Substitutions in a minibinder against peroxiredoxin

The starting design was a 66-residue minibinder that sat with its first two helices against a peroxiredoxin.

Target sequence: MSAGSSEPDEEQITIILQSGSYDRVSYALSLANICLAMGMGAHILLTYGGLKRFVKGHLEDMGATDYEFRDMFQRGIASGGIRPIGATLADARQLGLRLYACANAMGNMGIARQELVDEVDEVMGLAAFVQLARDASINWHI

Starting binder: SSGSFLDAAAVEQYVEAAMEHLKRGEMRKFRKLYRFIEDAARKRGPANPGIKAAFEALQRFVKANS

All structures and outcomes described here are predictions from a structural model, and none was verified by experiment.

On the binder's first helix, Q13 lay against target I34, and Y14 and A17 met target A37. Binder H21 touched target M38 and hydrogen bonded to the backbone of A37. From the second helix, L33 also reached target A37, while F36 rested on target D91, Q94 and L95. Near the binder's N-terminus, S4, L6 and D7 met the target loop running from G80 to R83. Salt bridges joined binder D7, R28 and R44 to target R83, E7 and D91, respectively.

Here's what H21N did to this binder: it sharply lowered the predicted affinity. With asparagine at this first-helix position, the model could no longer place the binder reliably. Asparagine can form hydrogen bonds, but it is smaller than histidine and has no ring, so it may have been unable to reach the backbone of target A37 while also covering M38.

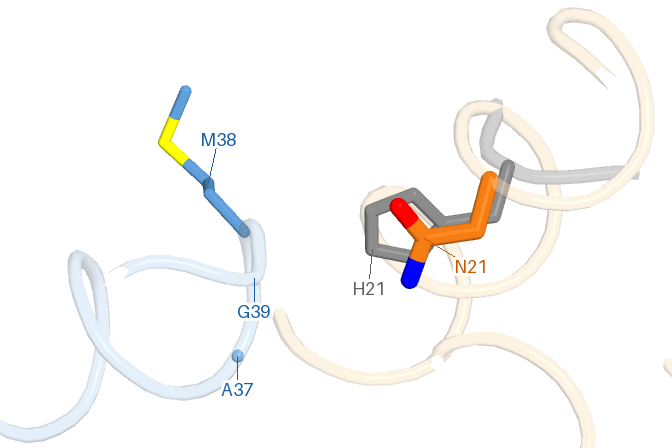
H21N beside target A37, M38 and G39, with the old side chain in gray, the new one in orange and target residues in blue. Each close-up shows one of several predicted models, with close polar atoms joined by dashes; the description keeps to bonds found in a majority of the models.

Given Q13V, the model expected essentially unaltered binding. Valine touched target I34 as glutamine had, which suggests that this nonpolar contact did not need the amide. Elsewhere, binder K32 gained contact with target L95, while binder D7, H21 and D39 lost their interactions with target R83, M38 and Q94, respectively. The substitution was not kept.

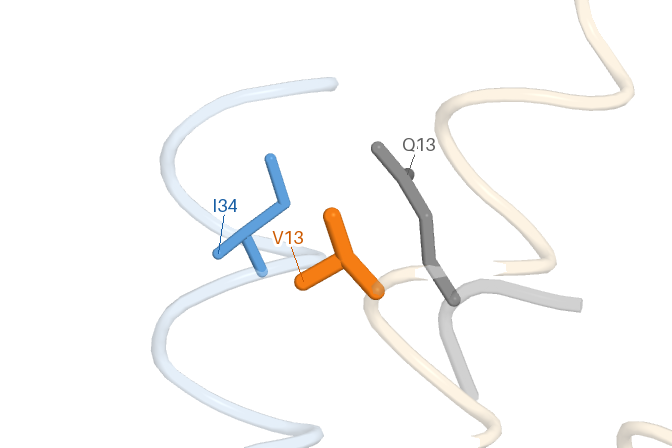
Q13V shown next to target I34.

Applied to the starting binder, H21Y was predicted to be detrimental to binding. Tyrosine retained an aromatic ring, but no dependable arrangement of the complex emerged. Its hydroxyl lies much farther out than histidine's nitrogens, so it was probably badly placed to bond with the backbone of target A37.

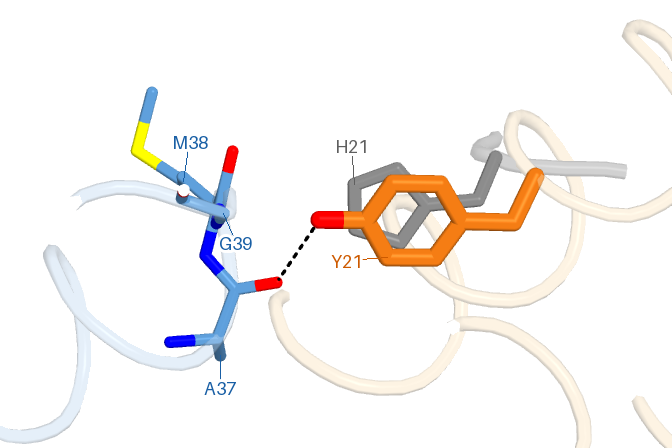
H21Y with target A37, M38 and G39.

K29H, in the second helix, raised the predicted affinity. Lysine had touched target G39, and histidine held that contact while also reaching target E10. A compact ring may sit better than a flexible chain against the exposed backbone of a glycine. Binder Y14 and K32 also gained contacts with target I34 and L95, although binder L6 eased away from target G81, and the D7 salt bridge and D39 hydrogen bond were lost. This variant became the best design so far, and H29 was carried forward.

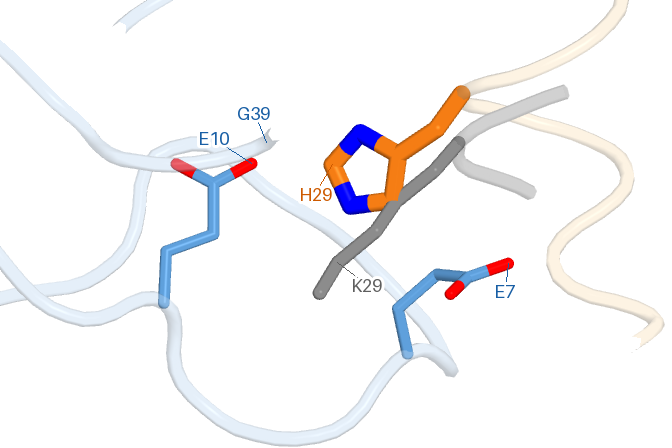
K29H with target E7, E10 and G39.

With F5R added to that design, the model expected about the same binding. The phenylalanine, at the start of the first helix, had no steady contact with the target, and arginine only grazed target G80. Binder L6 and D7 engaged the neighbouring target loop more closely, but Y14, K32 and R44 lost contacts, so the shifts may have cancelled out. F5 stayed.

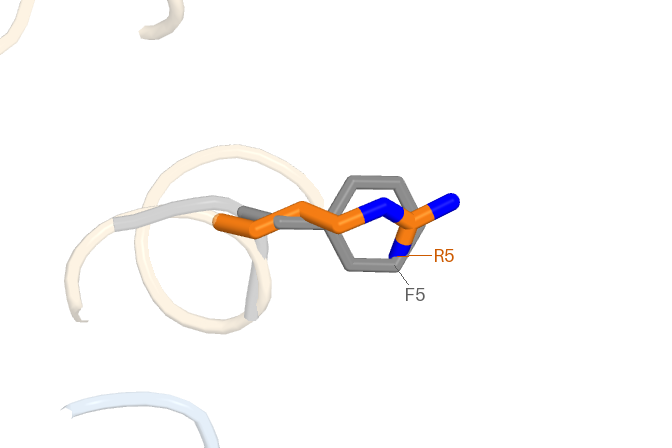
F5R with the old binder laid onto the new pose and no target residue near enough to draw.

H21W was predicted to be strongly detrimental relative to the best design so far. The model found no convincing placement for this variant. Tryptophan has a ring NH, as histidine does, but its much larger ring system probably could not fit beside target M38 while pointing that donor at the backbone of A37.

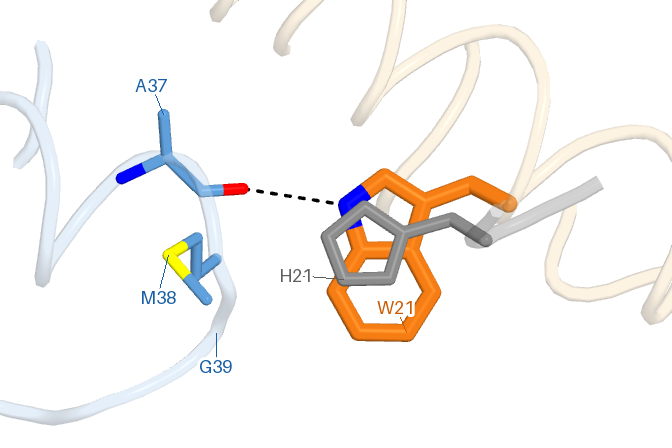
H21W beside target A37, M38 and G39.

Here's what L33F did: it greatly lowered the modelled affinity. Leucine had reached from the second helix to target A37, and with phenylalanine the binder's position became uncertain. Both side chains are hydrophobic, so shape is the likelier explanation. A broad, rigid ring may have crowded a spot where the two proteins came close together.

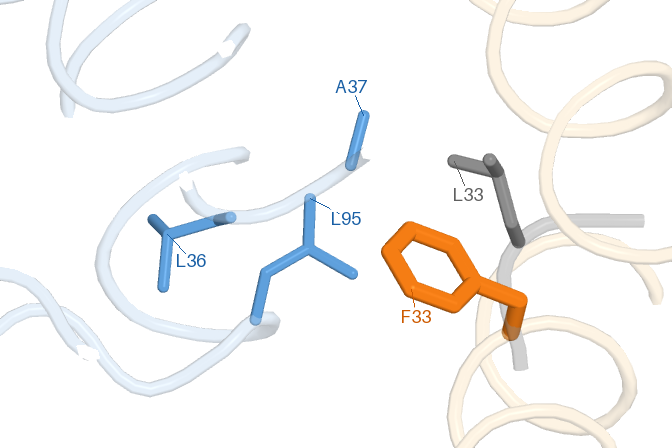
L33F with target L36, A37 and L95.

Given L33A, the model expected greatly diminished binding, and it again failed to settle on a bound arrangement. Alanine was probably too short to reach target A37 and left a gap. Taken with the phenylalanine result, this suggested a space that closely matched leucine in size, and L33 was retained.

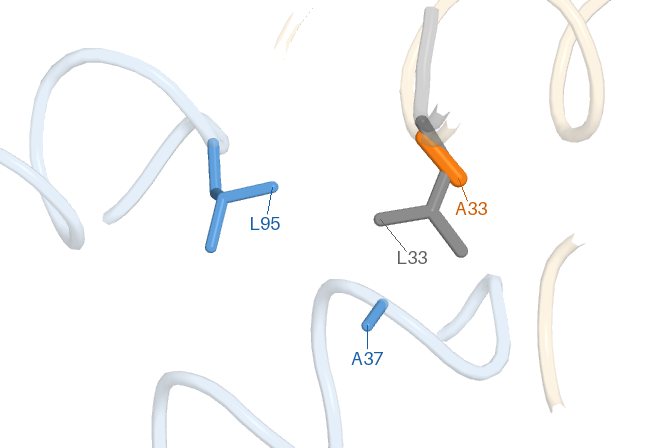
L33A with target A37 and L95.

Applied to the best design so far, S4R was predicted to be neutral for binding. In that design the serine, in the binder's N-terminal loop, only brushed target G81, and arginine found no lasting partner. A long charged side chain on a chain end can presumably turn toward solvent at little cost or benefit. It was not carried forward.

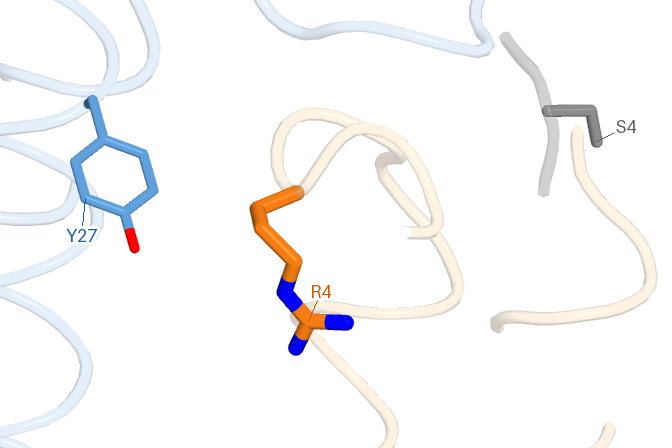
S4R and target Y27, with the old binder laid onto the new pose.

H21N, now made in the design carrying H29, again cut the predicted affinity severely. Histidine had still been bonded to the backbone of target A37 and in contact with M38, and the asparagine variant could not be positioned with any certainty. The gain at binder position 29 apparently did not make H21 dispensable.

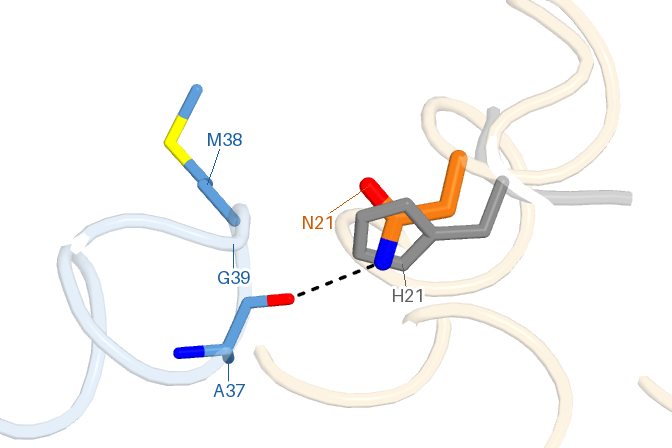
H21N with target A37, M38 and G39.

Given H21M, the model expected diminished binding. Methionine preserved the contact with target M38, but its side chain cannot donate a hydrogen bond to the backbone of A37. Binder Y14 shifted from target I34 toward D91 and L95, binder K32 let go of L95, and the D7 salt bridge returned. A reasonable inference is that nonpolar contact did part of histidine's job, while the hydrogen bond added something more. H21 stayed.

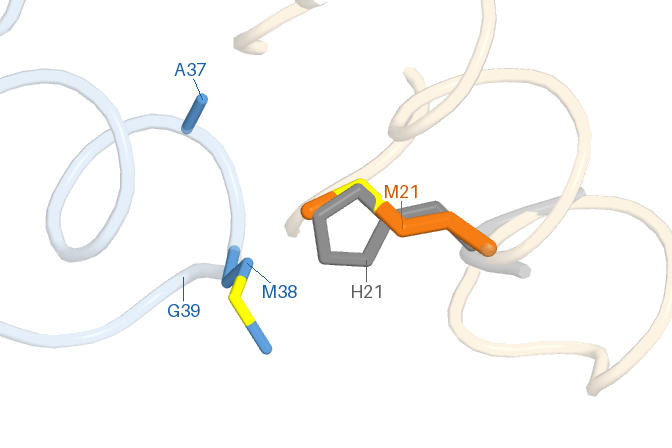
H21M next to target A37, M38 and G39.

M27R was predicted to be neutral for binding the target. Although this position lay in the second helix, neither methionine nor arginine made a persistent contact across the interface. That probably explains why even a change from nonpolar to charged mattered so little, and the best design so far remained the K29H variant.

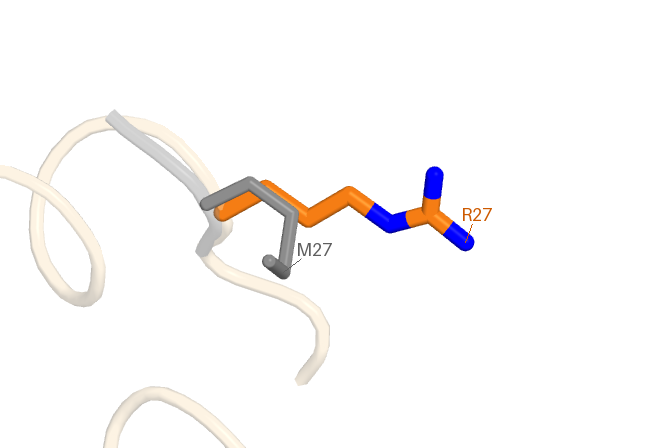
M27R, with no target residue close enough to be shown.

F36W lowered the computed affinity by a large margin. Phenylalanine had lain against D91, Q94 and L95 on a target helix, where a flat ring can cover both the leucine and the carbon portions of the polar side chains. The tryptophan variant gave no trustworthy complex, possibly because the extra ring did not fit that surface.

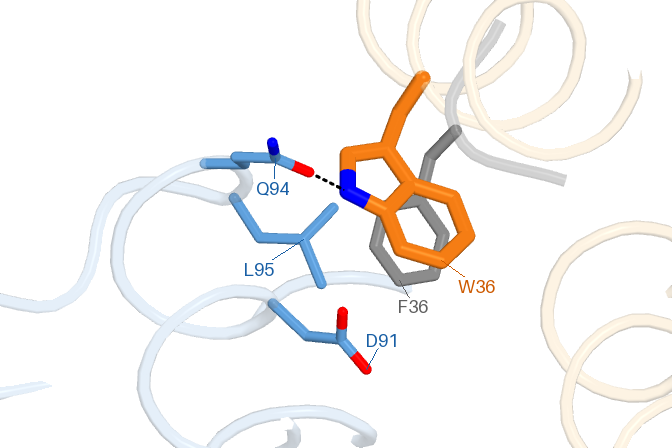
F36W with target D91, Q94 and L95.

Given A17I, the model expected improved binding. Alanine, in the first helix, had touched only target A37. Isoleucine kept that contact and extended to target I34 and M38, with no contacts gained or lost elsewhere. These residues form a nonpolar patch on one face of a target helix, and the larger branched side chain likely filled space that a methyl group had left empty. The variant with I17 and H29 became the best design so far.

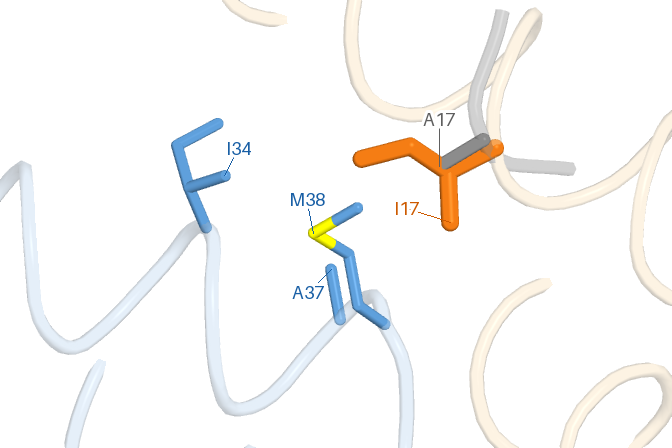
A17I with target I34, A37 and M38.

Applied to this new binder, R44N was predicted to be detrimental. The second-helix arginine had rested against target R83, so one might have expected a benefit from removing the like charge. Asparagine, however, made no stable contact with the target, and binder Y14 also lost touch with target N33. The long side chain's contact may have been worth more than the repulsion cost, and R44 was kept.

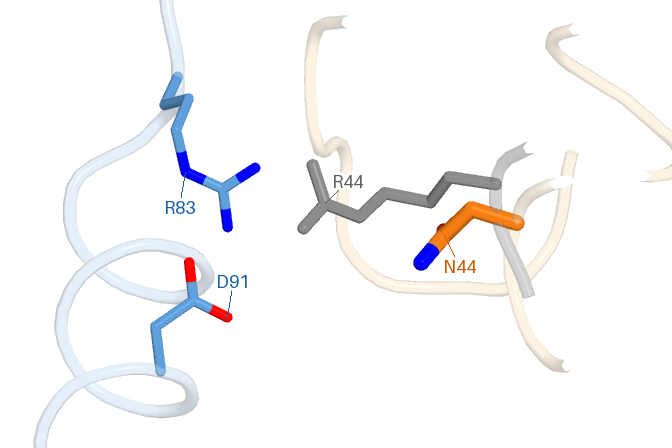
R44N with target R83 and D91.

Here's what F36H did to the binder: it sharply lowered the predicted affinity. Histidine still touched target D91, Q94 and L95, and even added a hydrogen bond to Q94. Binder D7 and Y14 gained polar interactions with target R83 and D91, while Y14 lost contact with target N33 and binder R44 with R83. These contacts do not explain so large a drop. One possibility is that burying a polar ring cost more than the new bonds repaid.

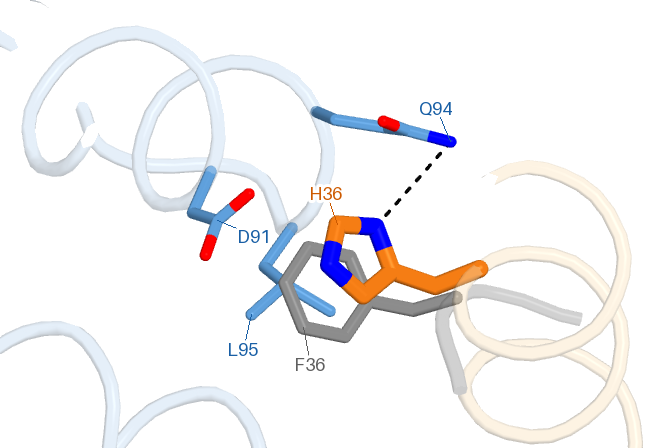
F36H beside target D91, Q94 and L95.

Given L6A, the model expected greatly improved binding. Leucine, near the start of the first helix, had only skimmed target G81 and I82. Alanine settled against G81, I82 and R83, and the backbones of binder F5 and A6 both hydrogen bonded to the backbone of target G80. Binder D7 regained its salt bridge to target R83, which now touched binder A10 and lost its packing with R44, while binder K32 released target L95. The smaller side chain seems to have let the helix approach the loop closely enough for the main chains to pair. This substitution was kept.

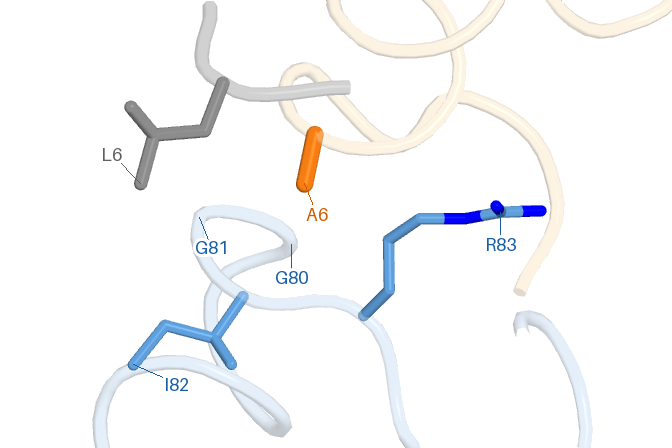
L6A with target G80, G81, I82 and R83.

The best design overall combined L6A, A17I and K29H. It was predicted to bind far better than the starting design, and its interface was modelled with confidence.

Final binder: SSGSFADAAAVEQYVEIAMEHLKRGEMRHFRKLYRFIEDAARKRGPANPGIKAAFEALQRFVKANS

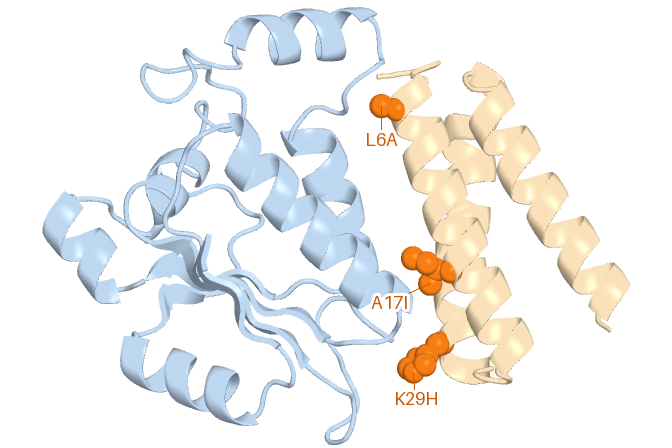
The whole final complex, with the target in pale blue, the binder in pale orange and the side chains that differ from the start as orange spheres.

For this target, the predictions favored closely fitted side chains around the nonpolar patch of I34, A37 and M38. On the binder, that meant isoleucine at 17 to span the patch, leucine at 33 against A37, and histidine at 21 to combine contact with a hydrogen bond to the target backbone. Phenylalanine was preferred at binder position 36, against target D91, Q94 and L95, and histidine did better than lysine at 29, beside target G39. Binder Y14 linked these two target helices, although it was never varied.

At the target loop from G80 to R83, the predictions favored a small residue at binder position 6, which allowed backbone hydrogen bonds, and arginine over asparagine at 44, which ended in a salt bridge with target D91. The substitutions tried at binder positions 4, 5, 13 and 27 made little difference, and the D7 salt bridge appeared in both better and worse variants, so it was a poor guide on its own. The changes to avoid, by these predictions, were replacing H21, making L33 much larger or smaller, shortening R44, and putting a bulkier or more polar ring in place of F36.